# Designing a minibinder for a sand fly he1 protein

This site poses two chemical problems at once. An exposed hydrophobic loop lies beside strands carrying charges of both signs, so a binder must cover a greasy surface while accommodating its charged neighbours. The target is the putative major epididymal secretory protein he1 from Phlebotominae, possibly a single domain of it, and the binder is a helical protein of 93 residues. All structures and binding outcomes here are computed, and none has been measured.

Target sequence: MLRYLILAAFIPAILATEGVTTCAAGHDSPIQVTVEGCPVAPCDITLGGEAIMRVVFQAYQDIPSFSPRTIAFLLGIPVPYTLPPEIVNHACDHLEDGECPIPYGTVVTYVFRLPVGPNYPPTNNLQIELSLMDPSNNVINCVRVPINAVP

Starting binder: SSEERKRLIRQFVRDLREKFPRLARIVRREVLRRVLNLPSSSEKRREFIRVLREILRDNPDLSLNEATQVDAMIRVAEEISDDELEELVRVLA

Predicted complex (target, then binder):
Amino acid sequence: MLRYLILAAFIPAILATEGVTTCAAGHDSPIQVTVEGCPVAPCDITLGGEAIMRVVFQAYQDIPSFSPRTIAFLLGIPVPYTLPPEIVNHACDHLEDGECPIPYGTVVTYVFRLPVGPNYPPTNNLQIELSLMDPSNNVINCVRVPINAVP
Amino acid sequence: SSEERKRLIRQFVRDLREKFPRLARIVRREVLRRVLNLPSSSEKRREFIRVLREILRDNPDLSLNEATQVDAMIRVAEEISDDELEELVRVLA
Repeated sequence: MLRYLILAAFIPAILATEGVTTCAAGHDSPIQVTVEGCPVAPCDITLGGEAIMRVVFQAYQDIPSFSPRTIAFLLGIPVPYTLPPEIVNHACDHLEDGECPIPYGTVVTYVFRLPVGPNYPPTNNLQIELSLMDPSNNVINCVRVPINAVP
Repeated sequence: SSEERKRLIRQFVRDLREKFPRLARIVRREVLRRVLNLPSSSEKRREFIRVLREILRDNPDLSLNEATQVDAMIRVAEEISDDELEELVRVLA
């Protein structure tokens, strides 16, 4: 009991990025989201670079495979962004501590890379909505991450 | 500001037409047929969201990127003001 409390306090409190939010009502959230190098949102991402996000989630049903879906919003309005196909199509290869199929009840960590092309305009206060989608296009979970795309 | 959001809405529709012309045609047709002439913003919002959900259901051959645009439209339609909804419907038509 006491040892678990100490470990829980160190691991979740230190690793989670502050300022990530839930998506629309009715969607599950990941257990934890950590953006590398970003203890507090909004997270700066250099144009031509990428953000690396660790998404910890529990499978509430058997998940044979999954894909990331990203929508970028400015002031609540979608702006153009498209994930590269290699990121969309190979999500199961980027589980840090598991593999697909993910059995019901399993907790896994997905390492998601969000590339930001060098030709995008510098933009403050984008909301990046990351959804993990099952093969039937149901939302497994969803999170919003505030970012700045900086030169 | 509401004017800045309307400008972004118009840009979103231009990008949709340029990058996803088949999807844009499907959406335009259904908006003209079922949404544009409804008498209130509340009715337009409700019917527009229904139209978008039906597009996802009835077009299983949509690419992931196309389905993402439909989901983005549903999300924005749920959250924007009546005035902004009217602008979105107007420019999609």

Initially, the binder's helix 1 lays E4, R5, L8, I9 and F12 against the target loop from L74 to P78. Helix 4 reaches the strands, where binder D71, R75 and E79 form salt bridges with target R69, E129 and R144, respectively. Each round modifies the best design so far, called the template. Substitutions always refer to the binder.

## Round 1: R5Y/I9V

Predicted binding is essentially unchanged. In a different pose, Y5 lies against target I77 and V79, where arginine met L75 and I77. The shorter V9 gives up target I77 and only grazes V79. The starting design remains the template.

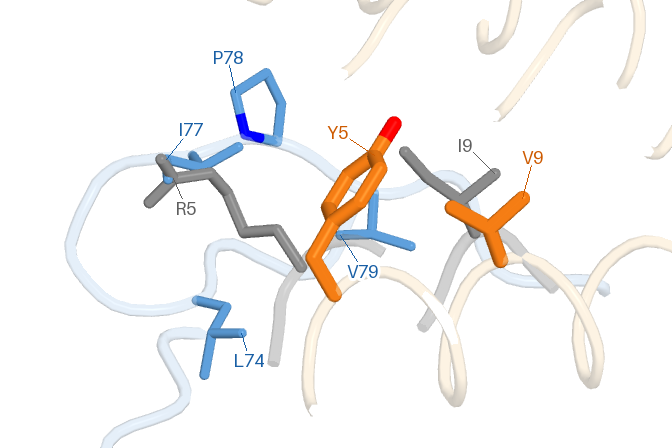
R5Y/I9V near target I77 and V79, with the old binder overlaid on the new pose; old side chains are gray, new ones orange and target residues blue. In every panel, a dashed line is a polar contact in that particular model; the text follows the consensus of the predictions, so the two can differ.

## Round 2: L8Y

The calculation disfavors this substitution. Leucine nestles among target L74, L75 and I77, whereas the tyrosine variant has no reliable pose. A larger ring with a polar tip may fit this aliphatic cluster poorly.

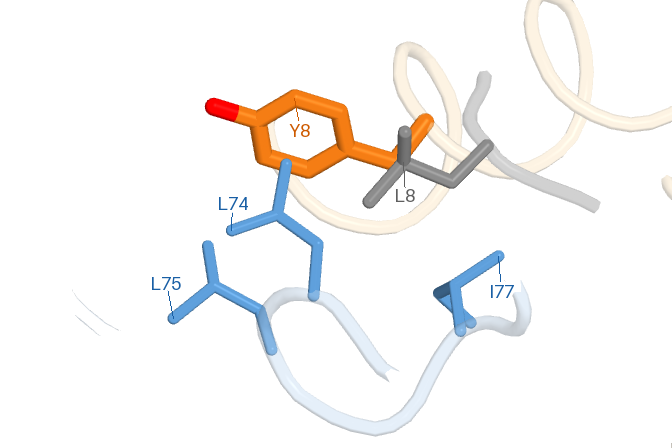
L8Y beside target L74, L75 and I77.

## Round 3: T68Q

Predicted binding is weaker. T68, on helix 4, rests on target R69 and I71, but with glutamine the binder cannot be placed confidently. There may be room here only for a compact side chain.

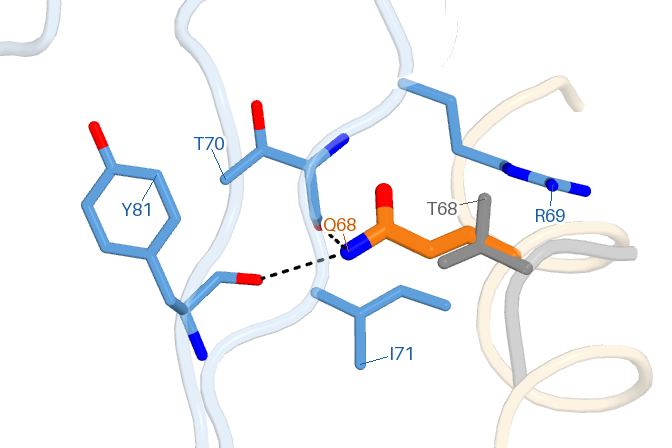
T68Q beside target R69 and I71.

## Round 4: F12M/A67R

This pair is predicted to bind far better and becomes the template. Position 12 moves from target P78 to V79, while R67 reaches target N137 from a position that had no stable contact. Binder L64 gains target S67 and M133, although E4 and L8 leave target L75. With the interface shifting so broadly, neither substitution can take sole credit.

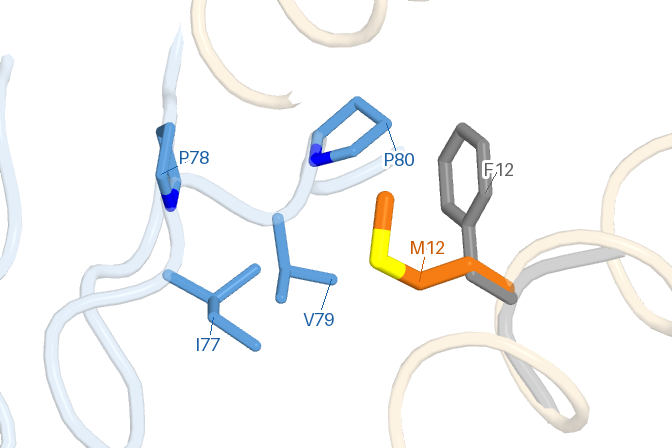
F12M near target P78 and V79, with the old binder overlaid on the new pose.

## Round 5: R75E

The calculation strongly disfavors this charge reversal. R75 pairs with target E129 and touches P78, but sits near the positive R69 and R144. Glutamate bridges to both arginines and faces E129 instead. That looks like a good trade, yet binder L8 and M12 also lose target V79. The local charges do not explain the result, and R75 stays.

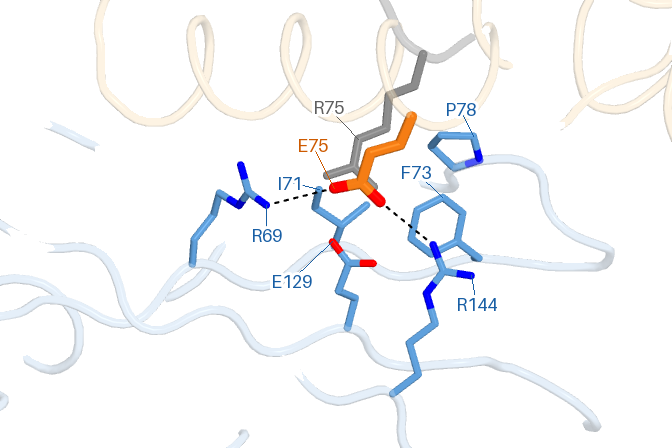
R75E among target R69, E129 and R144.

## Round 6: L8E

Predicted binding is much weaker. The template's leucine touches target L74, I77 and V79, while glutamate yields no dependable pose. Burying a carboxylate among these hydrocarbons would probably cost hydration with nothing to repay it.

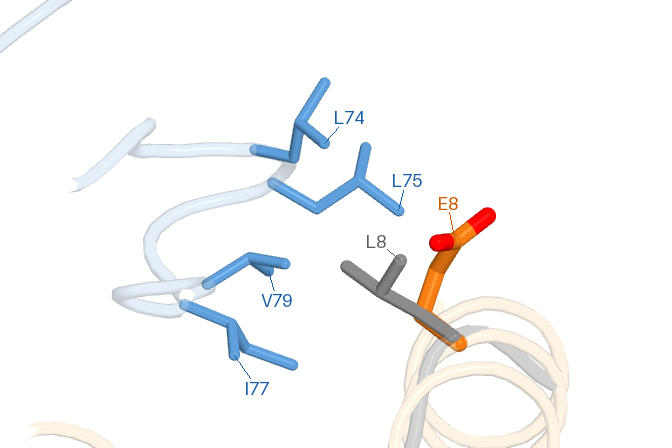
L8E near target L74, I77 and V79, with the variant overlaid on the earlier pose.

## Round 7: L8W/L64S/A72W

This variant is predicted to bind far worse. Previously, L8 met the target loop, L64 covered target S67, V88 and M133, and A72 touched target P80. Now no convincing pose emerges. Crowding by either tryptophan and the loss of leucine's surface at 64 are all plausible causes.

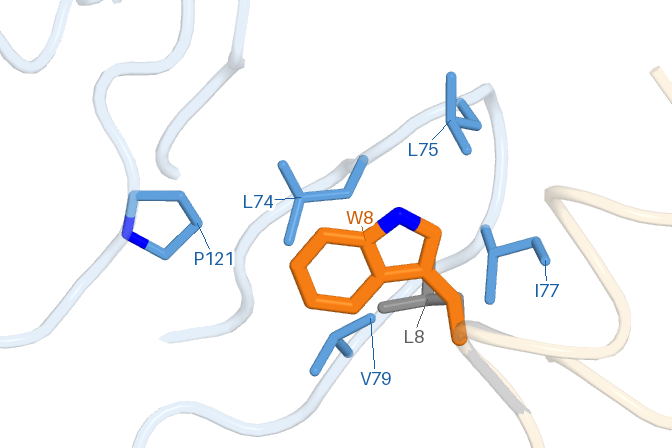
L8W near target L74, I77 and V79, with the variant overlaid on the earlier pose.

## Round 8: V76M

Predicted binding is stronger, and M76 enters the template. Both side chains touch target P78, but the longer, flexible methionine may let the helix settle differently. Consistent with that, binder Q69 gains a hydrogen bond to target T82, A72 reaches target V79, and M12 moves from target V79 to P80.

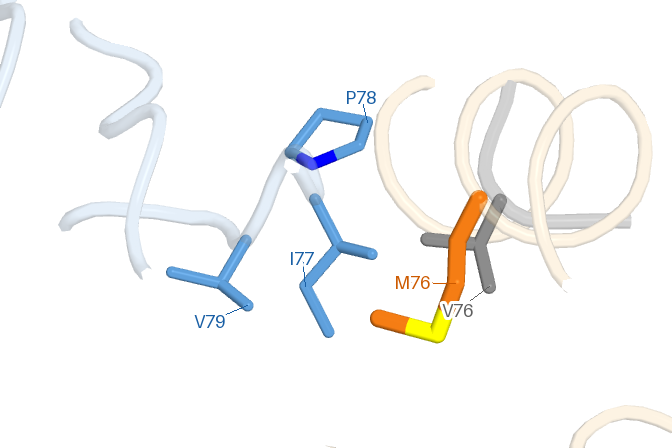
V76M beside target I77, P78 and V79.

## Round 9: K19L/R75N/M76V

The combination is heavily disfavored by the calculation. L19 loses lysine's faint contact with target T82. N75 gives up the bridge to target E129 and merely brushes A24, F73 and R144. V76 touches target I77 and P78, but the hydrogen bond from binder Q69 disappears. Undoing the previous gain probably contributes, though the three effects cannot be separated.

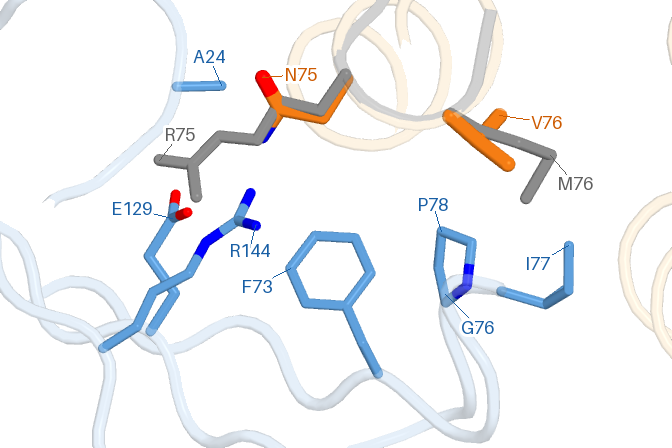
R75N/M76V near target F73, P78, E129 and R144, with the old binder overlaid on the new pose.

## Round 10: E4L/M12F/R75E

These substitutions are predicted to bind better, and all three carry forward. L4 packs against target L75, which glutamate hardly reached, and F12 returns to target P78 from methionine's place on P80. E75 trades the bridge to target E129 for bridges to R69 and R144, and touches F73.

The same R75E was costly in round 5. The templates differ at positions 4, 12 and 76, so these hydrophobic residues may support a pose in which glutamate pays off.

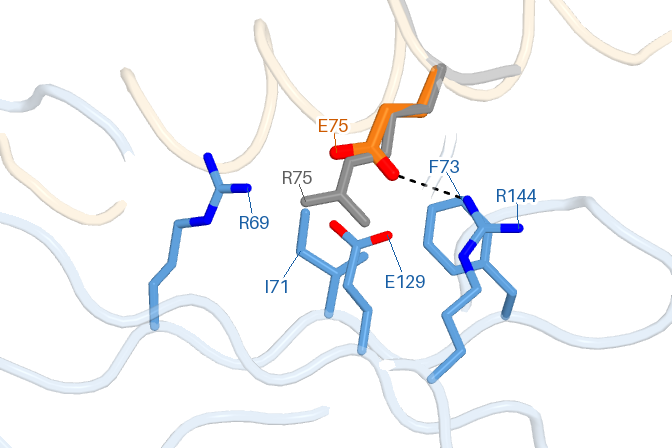
R75E among target R69, F73, E129 and R144, with the old binder overlaid on the new pose.

## Round 11: E75R

Predicted binding becomes far weaker. Arginine recovers the bridge to target E129, but replaces attraction to R69 and R144 with repulsion, and binder L8 loses target L75. This reversal isolates position 75: in the present template, the calculation prefers the acid, which stays.

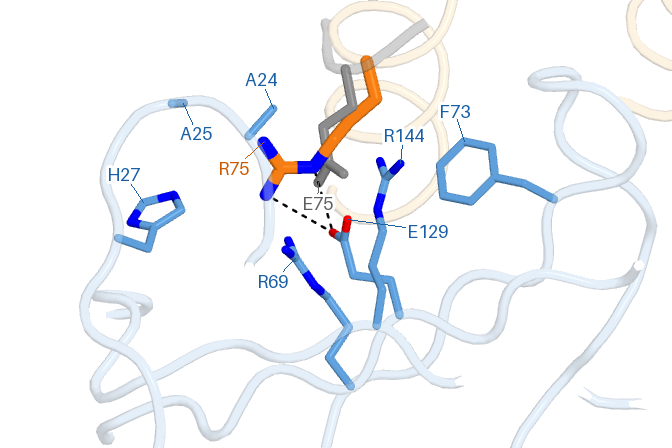
E75R among target R69, E129 and R144.

## Round 12: E75N

The neutral amide is also strongly disfavored by the calculation. Asparagine keeps the contact with target F73 but forms neither salt bridge, and L8 again loses target L75. Relieving the repulsion from target E129 apparently cannot make up for those losses.

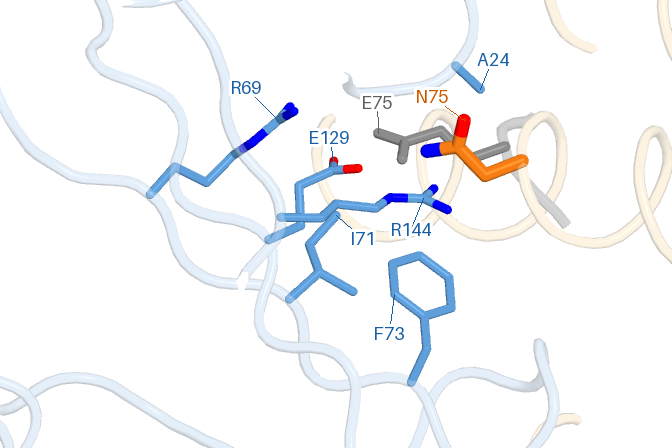
E75N near target R69, F73 and R144.

## Round 13: L8I/K19R/E75Q

This set is predicted to bind worse. I8 keeps leucine's partners, target L74, L75 and I77, and R19 reaches target T82 where lysine only skimmed P80. Q75 rests on target P78 without either salt bridge. The missing charge is a likely cause given round 12, though it is not isolated here.

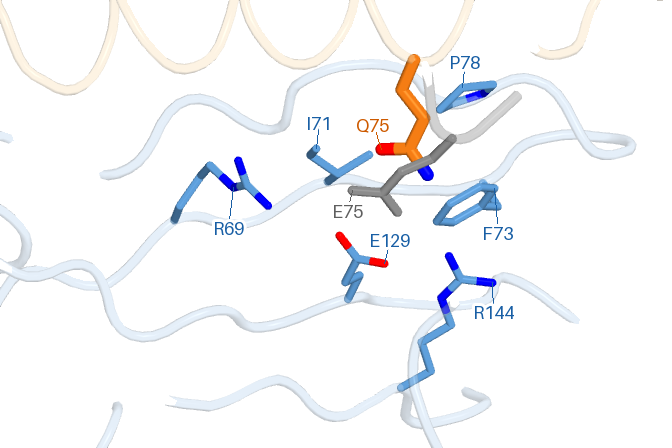
E75Q near target R69, P78 and R144.

## Round 14: E79R

Predicted binding weakens. E79, one helical turn beyond E75, bridges to target R144, so arginine here probably turns an attraction into a repulsion. Binder R5 also loses its hydrogen bond to the backbone of target L75.

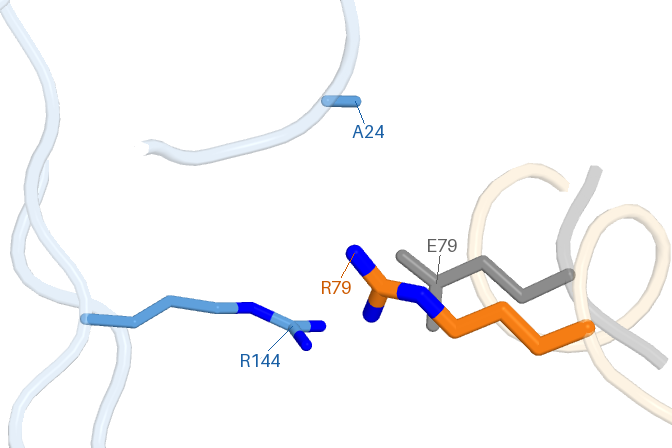
E79R near target A24 and R144.

## Round 15: I9W

The calculation disfavors tryptophan by a wide margin. It keeps isoleucine's contact with target I77 and adds P78, but binder D71 loses its packing on target R69, and E75 leaves target F73. The bulky ring may be displacing helix 4, so a local gain comes at a distant cost.

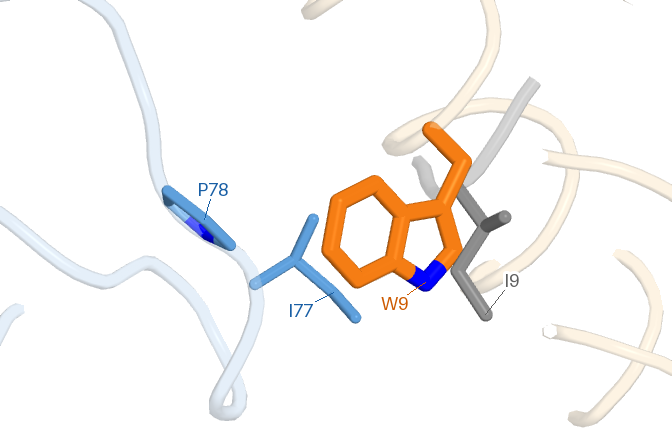
I9W beside target I77 and P78.

## Round 16: R5L

Leucine is predicted to bind worse. Both residues lie against target L75, but only arginine can donate a hydrogen bond to its backbone. That bond probably matters in this template. The starting design lacked it, which may be why replacing R5 was tolerated in round 1.

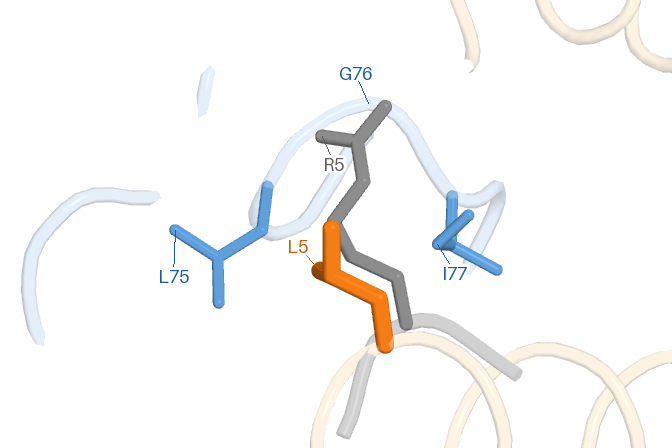
R5L beside target L75, G76 and I77.

## Round 17: D71Y/A72V/E78V

Predicted binding is far weaker. Y71 still touches target R69 but cannot form aspartate's salt bridge. V72 adds target V79 and P80 to alanine's I71 and P78, while V78 loses a marginal contact with target A24. Binder F12 and T68 also lose target P78 and I71, respectively. Lost charge and added bulk may both contribute.

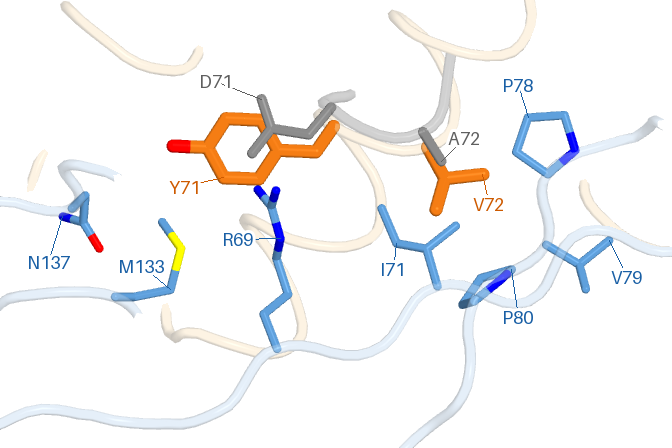
D71Y/A72V near target R69, I71, P78 and P80.

## The final design

The best design comes from round 10 and differs from the start by E4L/A67R/R75E/V76M. It is predicted to bind far better than the starting design, with a confidently modelled interface.

Final binder: SSELRKRLIRQFVRDLREKFPRLARIVRREVLRRVLNLPSSSEKRREFIRVLREILRDNPDLSLNERTQVDAMIEMAEEISDDELEELVRVLA

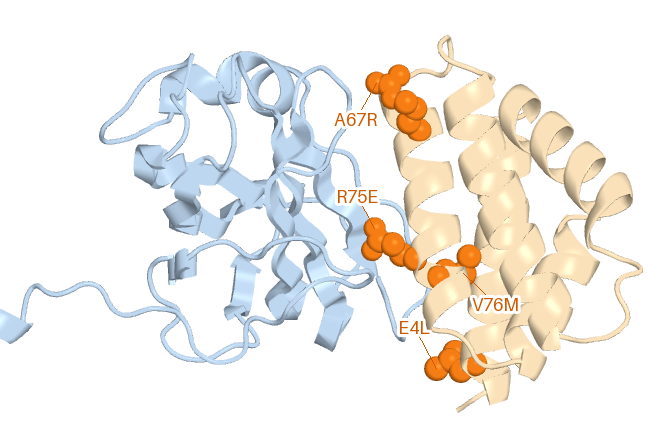
The final complex, with the target pale blue, the binder pale orange and side chains that differ from the start as orange spheres.

## What this target wants

Against the target loop from L74 to P78, the predictions favor hydrophobic side chains of the right size: binder L4, L8, I9 and F12, with M76 joining from helix 4. R5 adds a hydrogen bond to the loop's backbone. Compact T68 and A72 sit against target I71, and R67 reaches target N137. L4, F12 and R67 appear only in combined gains, so their individual worth is uncertain.

Facing target R69 and R144, the predictions favor acids at binder positions 71, 75 and 79, with the clearest evidence at the last two. They disfavor tyrosine or glutamate at 8, tryptophan at 9, glutamine at 68, leucine at 5, and removal of those acids from the final design. The preference for E75 is conditional: it appears only alongside L4, F12 and M76, so charge and hydrophobic packing are best judged together.